# Antibody mutations against a putative pterin-4-alpha-carbinolamine dehydratase

One glutamate stands out on this target, a putative pterin-4-alpha-carbinolamine dehydratase: it projects from a β-strand and pairs with arginines from both chains of the starting antibody Fv. All structures and outcomes here come from a structural model, so they are plausible predictions that no experiment has checked.

Target sequence: MKLTEQQIENALKELKGWEFGDDAIHTSFEFNNFKEAFSVMTRIAFEAEAQQHHPEWTNVYNELSITLSTHDAGGVTEKDIEMAKTIEDIIDAD

Starting design: VH: EVQLVESGGGLVQPGGSLKLSCAASGFKISVTAMNWVRQAPGKGLEWVARIRNIRNNYDTYYADSVKDRFTISRDDSKNTAYLQMNNLKTEDTAVYYCARDDIILLLDLAYWGQGTLVTVSS VL: QTVVTQEPSLTVSPGGTVTLTCGSSTGENTEGYYVNWVQQKPGQAPRGLIGSATIKGSGTPARFSGSLLGGKAALTLSGVQPEDEAEYYCLLRYGNYYVFGGGTKLTVL

Predicted complex (target, then binder):
Amino acid sequence: MKLTEQQIENALKELKGWEFGDDAIHTSFEFNNFKEAFSVMTRIAFEAEAQQHHPEWTNVYNELSITLSTHDAGGVTEKDIEMAKTIEDIIDAD
Amino acid sequence: EVQLVESGGGLVQPGGSLKLSCAASGFKISVTAMNWVRQAPGKGLEWVARIRNIRNNYDTYYADSVKDRFTISRDDSKNTAYLQMNNLKTEDTAVYYCARDDIILLLDLAYWGQGTLVTVSS
Amino acid sequence: QTVVTQEPSLTVSPGGTVTLTCGSSTGENTEGYYVNWVQQKPGQAPRGLIGSATIKGSGTPARFSGSLLGGKAALTLSGVQPEDEAEYYCLLRYGNYYVFGGGTKLTVL
């Protein structure tokens, strides 16, 4: 179910480094090198498959941009928020 | 719509100080680094300073020309970045721009404000 | 230390094609991943055009393309319009530091 802008902004208070725009939530990460960026992407990919919710993302060397939205809902849903929390948990496990 | 508005420029004597502000709207500065870039009258662009976001411990970086005289800072709760300029010299006369990256496309210094003029003159 | 070199000025007719180049004095970032292009029209604030040597910004017209040519970054304008008259800066990223080139003044006449 598509979240309201207020619901999204409230959720993002706990997700520092994520912003809402264009009916999606966005973040970026800078790693030490490509190997670390790709390793994290691999871990995210397995979790995305487990959740059946896949990010739109761009990797350039050590940088990774991630965009989350729910296509069928035309915006941000709880699935996007859950995936964002999962991504942050993956990053924090370092 | 991303918008950056610089303020705090003006006329100051050599050795003086100014503090510039960069107020952001349509975007949370907390998601990325913020930069200051300057342009002396009739000259090209010169990168001045960068401050990373909280995820990166607010680390700061400076051009050699301003190191130890300028301090970049940010207040994410006010969505504002700052540049404290001390011991100003005539060669610091420039329009000062703040700029941010596009975190979706990974474009460095994608969005800029209109600038604020700093004139250092006796 | 690093000097970023660009042509000081170039002239092109409307509808023509022009290529601007950007080279580093030390050869650093020659693979282009850390090369960006910034446009500044007369009397206006700069704006980002191209990132990572080839990636267009959201408002960048299709006639602009970025590439790598023989150890230099290149910005090609095909089908140049009068409003493309501007100064174009390349910007090299060096970790958390940036170095601008001297800029190329493009005249459209």
């Amino acid at each position: 179910m598509k979240l309201t802008e207020q619901q999204i902004e409230n959720a993002l208070k706990e997700l520092k480094g994520w912003e809402f725009g264009d009916d999606a939530i966005h973040t970026s990460f800078e790693f030490n090198n490509f190997k670390e960026a790709f390793s994290v992407m691999t871990r995210i990919a397995f979790e995305a498959e487990a959740q059946q919710h896949h990010p739109e993302w761009t990797n350039v060397y050590n940088e990774l941009s991630i965009t989350l939205s729910t296509h069928d809902a035309g915006g941000v849903t709880e699935k996007d928020i859950e995936m964002a929390k999962t991504i942050e948990d993956i990053i924090d496990a370092d | 719509e991303v918008q950056l508005v610089e303020s705090g420029g003006g006329l100051v004597q050599p050795g003086g100080s100014l503090k510039l502000s960069c107020a952001a709207s349509g975007f949370k500065i907390s998601v990325t680094a913020m930069n200051w870039v300057r342009q002396a009258p009739g000259k090209g662009l010169e990168w001045v300073a960068r401050i990373r976001n909280i995820r990166n411990n607010y680390d700061t970086y400076y051009a050699d020309s301003v190191k130890d005289r300028f301090t970049i800072s940010r207040d994410d709760s006010k969505n504002t970045a700052y540049l404290q300029m001390n011991n100003l010299k005539t060669e610091d006369t420039a329009v000062y721009y703040c700029a941010r990256d596009d975190i979706i496309l990974l474009l460095d210094l994608a969005y800029w404000g209109q600038g604020t003029l700093v004139t250092v003159s006796s | 230390q690093t000097v970023v070199t660009q042509e000081p000025s170039l002239t092109v007719s409307p509808g023509g094609t022009v290529t601007l180049t950007c080279g580093s004095s030390t050869g650093e970032n020659t693979e282009g991943y850390y090369v960006n292009w910034v446009q500044q029209k007369p009397g206006q604030a700069p704006r980002g055009l191209i990132g990572s040597a080839t990636i267009k910004g959201s408002g960048t017209p299709a006639r602009f393309s970025g590439s790598l040519l023989g150890g230099k970054a290149a910005l090609t304008l095909s089908g140049v319009q009068p409003e493309d008259e501007a100064e174009y800066y390349c910007l090299l990223r060096y970790g958390n530091y940036y170095v601008f080139g001297g800029g190329t003044k493009l005249t459209v006449l």

Numbering is sequential along each chain and follows no antibody scheme. Antibody residues are marked heavy or light. Each mutant is compared with the parent, the best design so far.

At the start, heavy R52 and light R93 form salt bridges with that glutamate, target E30. Heavy I103, I104 and L106 in CDR-H3 lie against the target's strands, while heavy R55 in CDR-H2 reaches target E88 on a helix.

## Heavy K28M and heavy I103R

Heavy K28M with I103R is predicted to be severely damaging. In the parent, heavy K28 in CDR-H1 only grazes the target, whereas heavy I103 nestles against target E19, H26, T27 and S28. Arginine may fit poorly there, but the mutant has no reliable pose to confirm this.

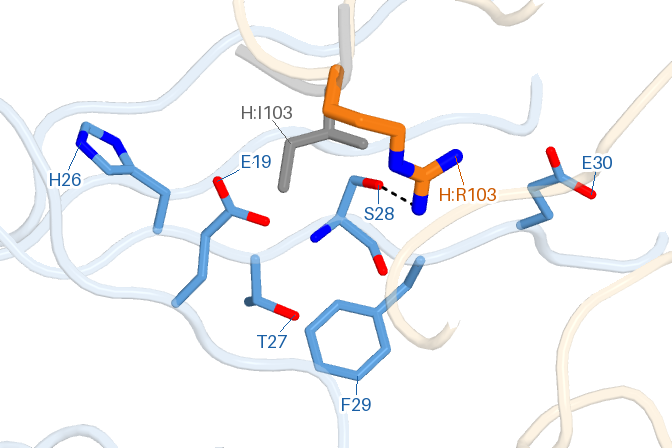
Heavy I103R near target E19, H26, T27 and S28, with the old side chain gray, the new one orange and target residues blue. Here and below, any dashes link polar atoms that lie close in one sampled model; the description keeps to bonds found in a majority of the models.

## Heavy R52Y and light R93Y

Combining heavy R52Y and light R93Y is also predicted to be highly damaging. These arginines, in CDR-H2 and CDR-L3, share target E30, and light R93 also pairs with target E63. The mutant's placement is uncertain, but neutral tyrosines cannot supply those salt bridges.

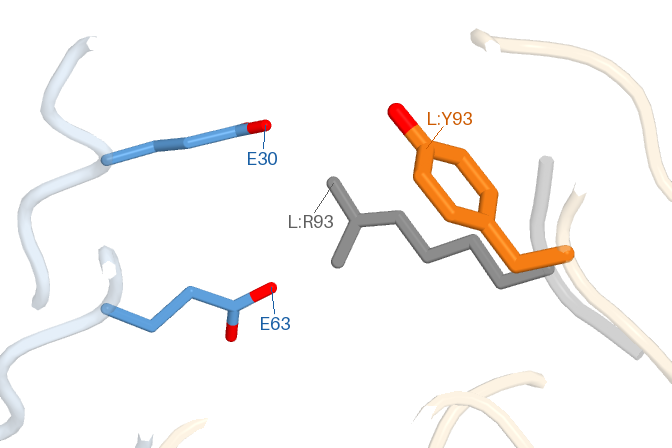
Light R93Y, overlaid on the parent's pose, beside target E30 and E63.

## Heavy I104S and light S52I

The prediction for heavy I104S with light S52I is strongly damaging. Heavy I104 rests on target H26, and light S52 in CDR-L2 brushes target V60. Serine may offer too little surface, or the new isoleucine too much bulk; no dependable complex emerges to distinguish these.

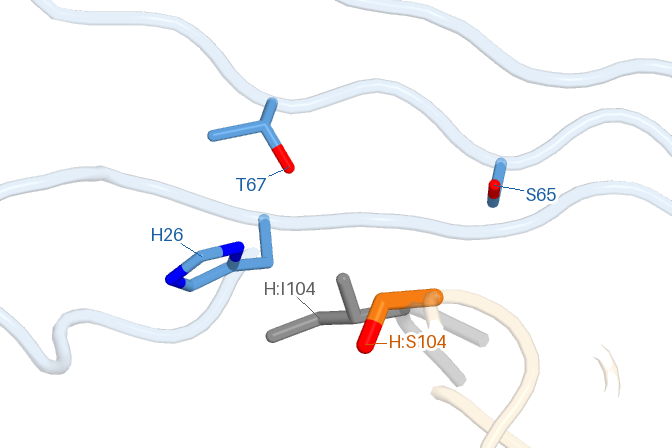
Heavy I104S with target H26, S65 and T67.

## Heavy I104L and light R93H

Heavy I104L plus light R93H is predicted to be severely damaging. Leucine stays hydrophobic but presents a different shape to target H26. Histidine, short and mostly neutral, is unlikely to bridge target E30 and E63 as arginine does. Either mutation could explain why the mutant finds no convincing pose.

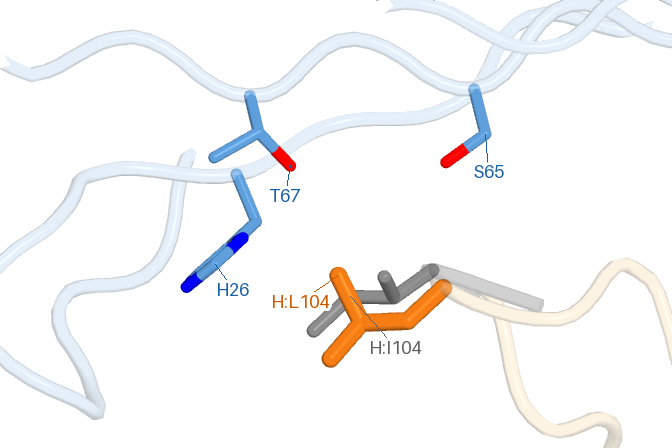
Heavy I104L beside target H26, S65 and T67.

## Heavy V31K, heavy R55A and heavy L106N

Together, heavy V31K, R55A and L106N are predicted to be highly damaging. In the parent, heavy V31 in CDR-H1 covers target G17, W18 and E19. Heavy R55 hydrogen-bonds to target T27 and the S28 backbone besides pairing with E88, and heavy L106 lies against target V60, E63 and S65. With three patches altered and no trustworthy pose, the blame cannot be divided.

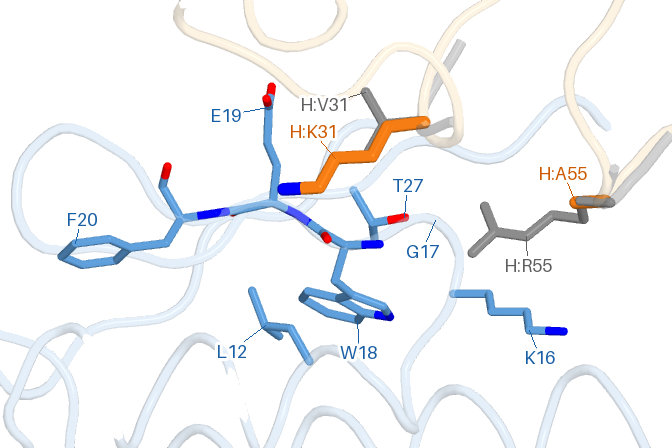
Heavy V31K and R55A, overlaid on the parent's pose, near target G17, W18, E19 and T27.

## Heavy R55G and heavy L106Q

Heavy R55G with L106Q is likewise predicted to be strongly damaging. Glycine removes the side chain that reaches target F29 and E88, and glutamine puts a polar amide where leucine meets target V60. Both are plausible costs, though the new contacts are unresolved.

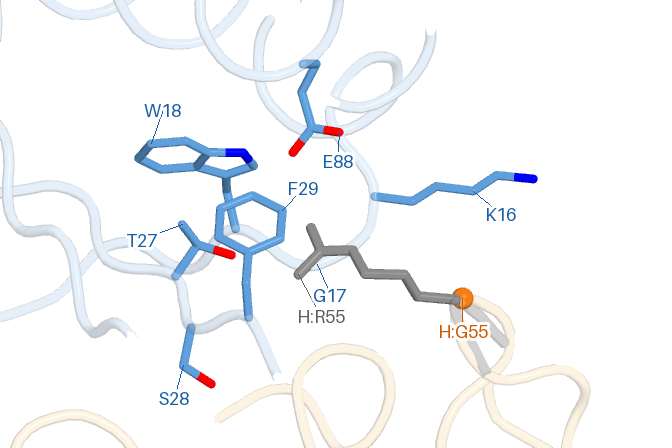
Heavy R55G, overlaid on the parent's pose, with target T27, S28, F29 and E88.

## Heavy F27H, heavy I103Q and heavy I104Q

The mutant carrying heavy F27H, I103Q and I104Q is predicted to be damaging. Heavy H27 in CDR-H1 skims target E19, as phenylalanine does. The glutamines keep their backbone hydrogen bonds to target S65 and add bonds to S28 and H26, but heavy Q103 loses packing against target E19 and H26. The new bonds may not repay that loss, since polar groups must shed water to form them.

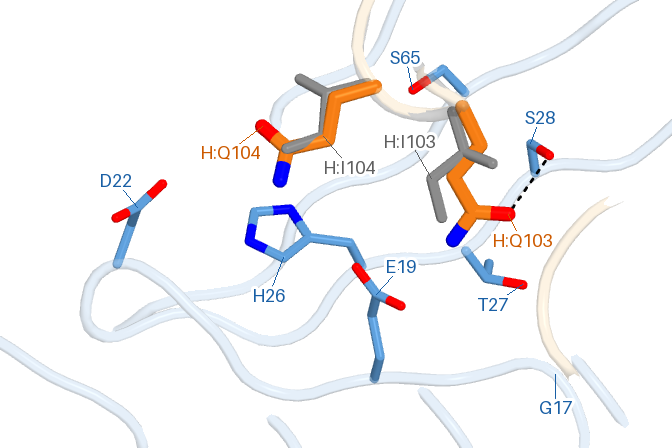
Heavy I103Q and I104Q among target E19, H26, S28 and S65.

## Heavy I103N, heavy I104Q and heavy L106V

Heavy I103N, I104Q and L106V are predicted to be severely damaging as a set. Two hydrophobic side chains near target H26 turn polar, and the one against target V60 shortens. The model cannot place this mutant reliably, perhaps because CDR-H3 loses too much packing surface.

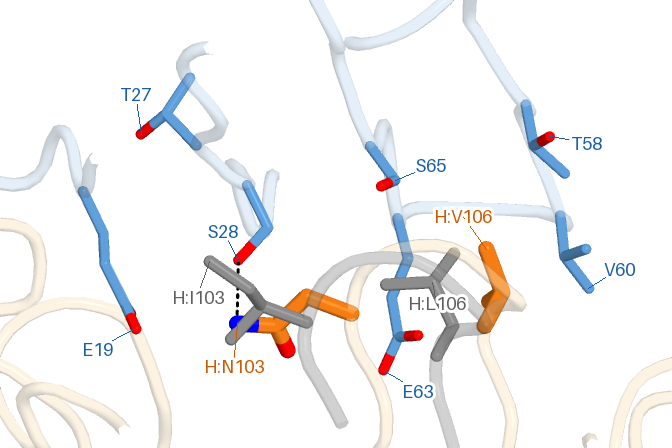
Heavy I103N and L106V with target T27, S28, V60, E63 and S65.

## Heavy F27Y, heavy I103V and heavy I104T

For heavy F27Y, I103V and I104T, the predicted effect is damaging. Heavy Y27 gains packing with target E19, as does heavy L106 with target T58. However, heavy V103 no longer reaches target E19 or H26, and heavy T104 loses its backbone bond to target S65. The losses appear to outweigh the gains, and the starting design remains the parent.

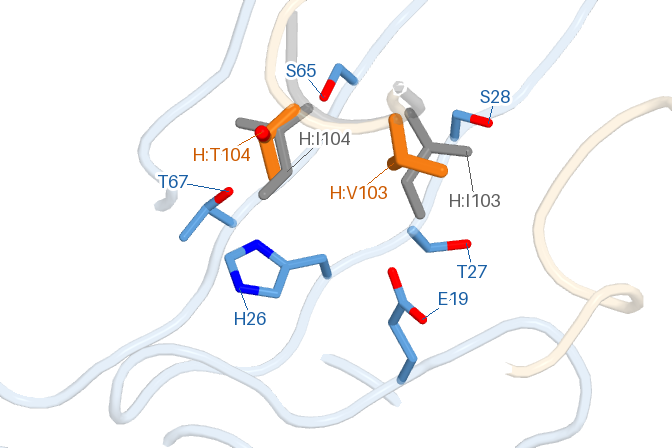
Heavy I103V and I104T near target E19, H26 and S65.

## Heavy K28T and heavy I104R

Heavy K28T with I104R is predicted to be advantageous. Heavy R104 preserves the packing on target H26 and the backbone bond to S65 while adding a salt bridge to D22. Its long stem seems to stand in for isoleucine as its charged tip reaches the acid. Heavy T28 gains a backbone hydrogen bond to target E19, and heavy L106 picks up target T58. Either mutation may contribute, and both carry forward.

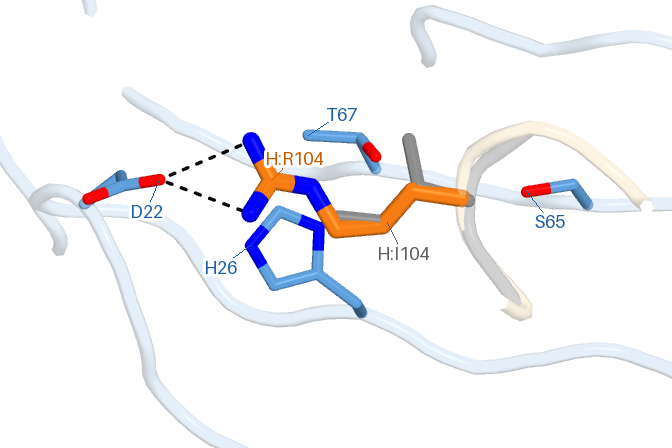
Heavy I104R with target D22, H26 and S65.

## Heavy V31M and heavy R104N

Against this new parent, heavy V31M with R104N is predicted to be highly damaging. Asparagine cannot form the salt bridge to target D22, and methionine may crowd the surface at target G17, W18 and E19. Without a credible pose, both explanations are tentative.

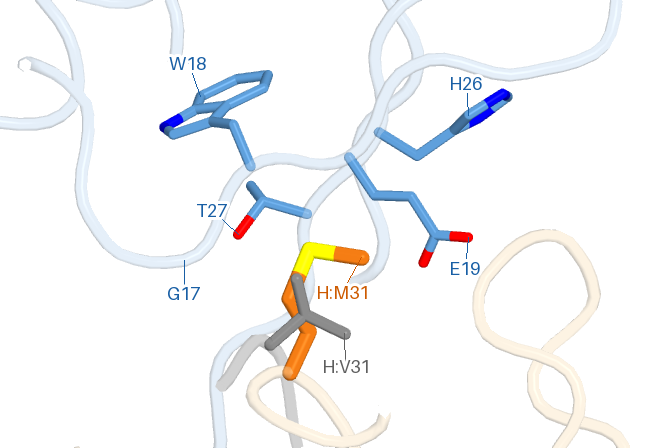
Heavy V31M beside target G17, W18 and E19.

## Heavy R55N and heavy I103Y

Pairing heavy R55N with I103Y is predicted to be damaging. Heavy N55 retains the contacts with target T27, S28 and F29 but loses the E88 salt bridge. Heavy Y103 keeps its packing and hydrogen-bonds to target E19, yet heavy R100 loses its salt bridge to that residue, and heavy D101 approaches the like-charged target E30. Poorer charge pairing is a likely cause.

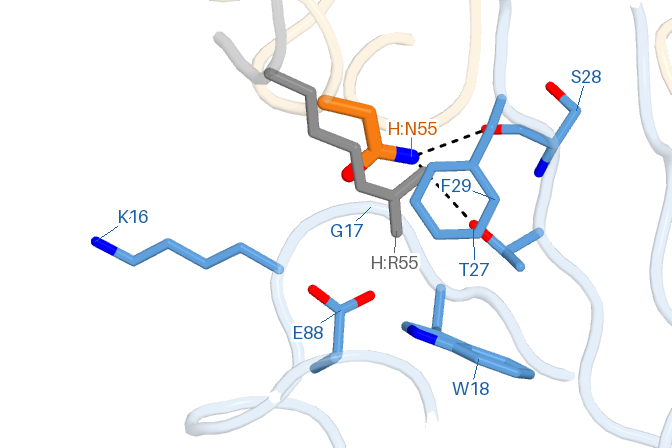
Heavy R55N with target T27, S28, F29 and E88.

## Heavy R104K and light S52A

Heavy R104K with light S52A is predicted to be damaging. Lysine keeps the contacts with target H26 and S65 but misses the D22 salt bridge, suggesting that arginine's reach and geometry matter as well as its charge. Light A52 also gives up a faint contact with target V60.

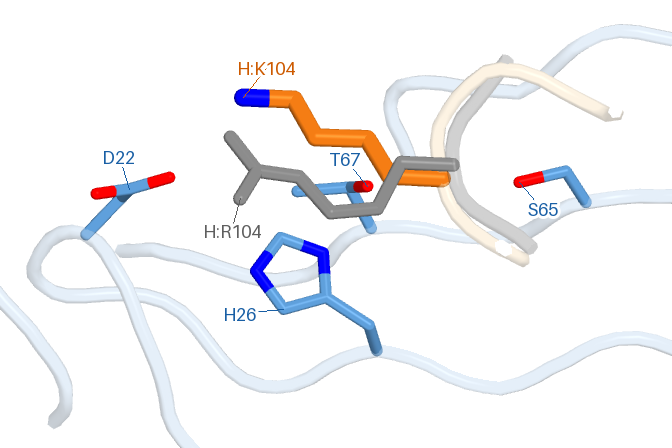
Heavy R104K near target D22, H26 and S65.

## Heavy V31M, heavy R104S and light N96R

The combination of heavy V31M, heavy R104S and light N96R is predicted to be severely damaging. Serine cannot replace the salt bridge to target D22, and methionine adds bulk near target W18. Light N96 in CDR-L3 grazes target E30, so arginine might suit it, but the mutant yields no firm pose in which to check.

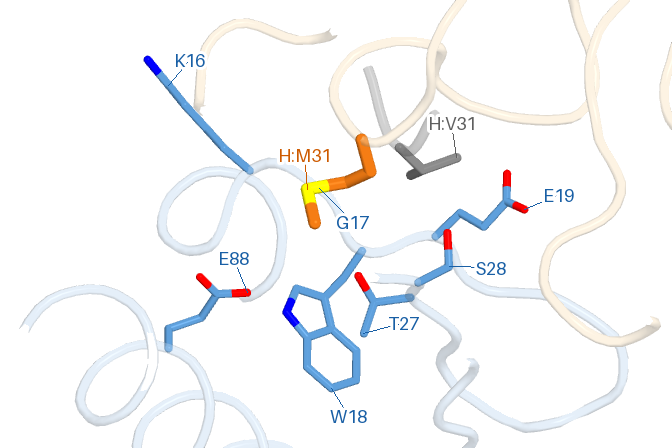
Heavy V31M, overlaid on the parent's pose, near target G17, W18 and E19.

## Light Y33N and light Y34F

Light Y33N with Y34F is predicted to be tolerated, leaving the design about level. These CDR-L1 positions still lean on target V60 and Y61, respectively, so neither contact seems to require tyrosine. The parent is retained.

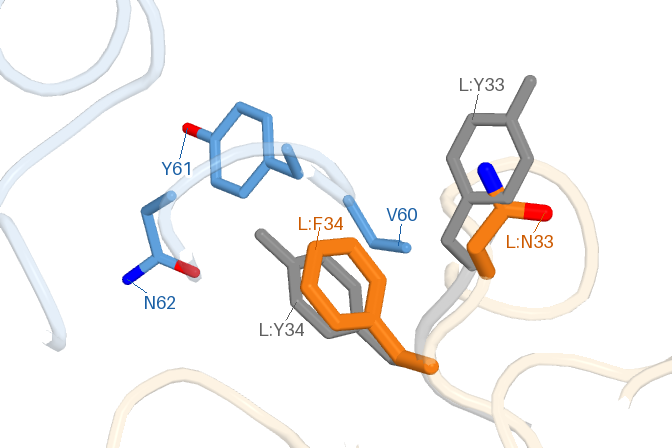
Light Y33N and Y34F with target V60, Y61 and N62.

## Heavy V31A, heavy R104E and light I55N

Heavy V31A, heavy R104E and light I55N are together predicted to be strongly damaging. Glutamate would probably repel target D22, and alanine offers less surface to target W18. Light I55 in CDR-L2 has no stable target contact to lose. Charge reversal is a reasonable suspect, but it is not isolated and the pose is uncertain.

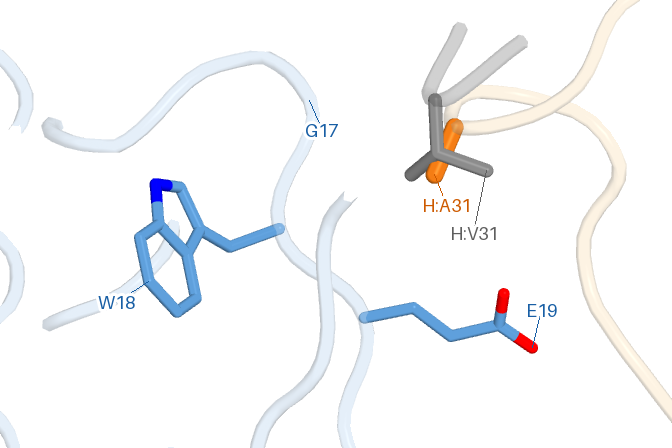
Heavy V31A beside target G17, W18 and E19.

## Heavy N56Y and light Y34F

The prediction for heavy N56Y with light Y34F is advantageous. Heavy N56 in CDR-H2 hardly meets target E30, whereas tyrosine hydrogen-bonds to its backbone. Light F34 stays against target Y61.

There are losses too: the bond from heavy T28 to target E19, the salt bridge from heavy R50 to target E30, and the bond from heavy R55 to the target S28 backbone. The contacts therefore explain the gain only partly. Both mutations enter the parent.

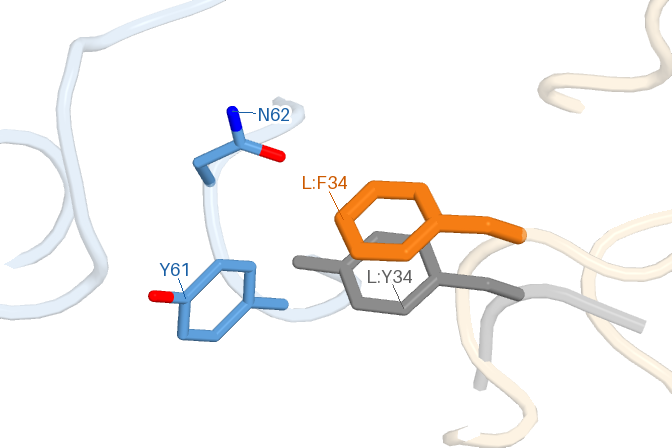
Light Y34F next to target Y61 and N62.

## Heavy V31A, heavy I54E and light E31D

Heavy V31A, heavy I54E and light E31D are predicted to be advantageous together. Heavy E54 in CDR-H2 settles against target K16, which isoleucine only brushes; opposite charges may help, although no salt bridge appears. Heavy R55 gains a bond to the target K16 backbone and recovers the one to S28. Heavy A31 keeps target G17 and E19 but releases W18, and light position 31 in CDR-L1 has no lasting target contact before or after. All three carry forward, with no single mutation shown to be responsible.

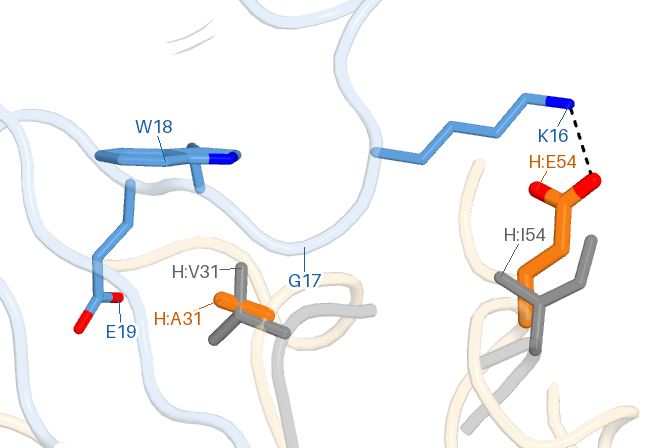
Heavy V31A and I54E with target K16, G17, W18 and E19.

## The resulting design

The best design carries heavy K28T, V31A, I54E, N56Y and I104R, with light E31D and Y34F. It is predicted to be far better than the start, and its interface is modelled with confidence.

Final design: VH: EVQLVESGGGLVQPGGSLKLSCAASGFTISATAMNWVRQAPGKGLEWVARIRNERYNYDTYYADSVKDRFTISRDDSKNTAYLQMNNLKTEDTAVYYCARDDIRLLLDLAYWGQGTLVTVSS VL: QTVVTQEPSLTVSPGGTVTLTCGSSTGENTDGYFVNWVQQKPGQAPRGLIGSATIKGSGTPARFSGSLLGGKAALTLSGVQPEDEAEYYCLLRYGNYYVFGGGTKLTVL

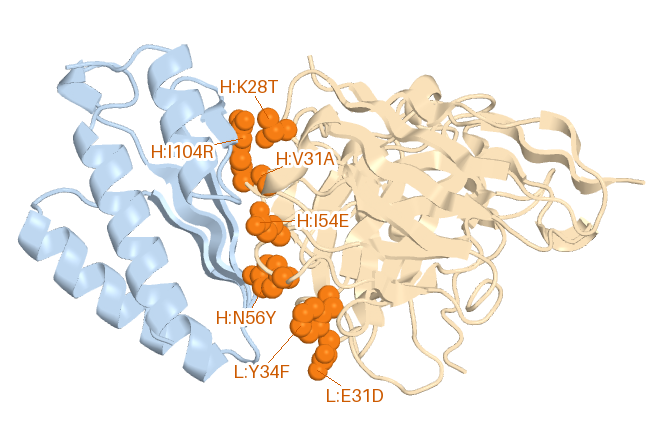
The whole final complex, with the target pale blue, the binder pale orange and side chains that differ from the start as orange spheres.

## What this target wants from a binder

The predictions favor arginines facing the target's acids: heavy R52 and light R93 at target E30, light R93 also at E63, heavy R55 at E88, heavy R100 at E19 and heavy R104 at D22. Between these, they favor hydrophobic heavy I103 and L106 against the strands, with backbone bonds from heavy positions 103 and 104 to target S65.

Around the edge, the preferred design has a small residue at heavy 31, glutamate at heavy 54 beside target K16, tyrosine at heavy 56 and an aromatic ring at light 34 against target Y61.

Because the mutations come in groups, these preferences are inferences. The predictions disfavor combinations that remove the salt-bridging arginines, even for lysine at heavy 104, that put long side chains at heavy 31, or that make heavy 103 and 106 smaller or more polar.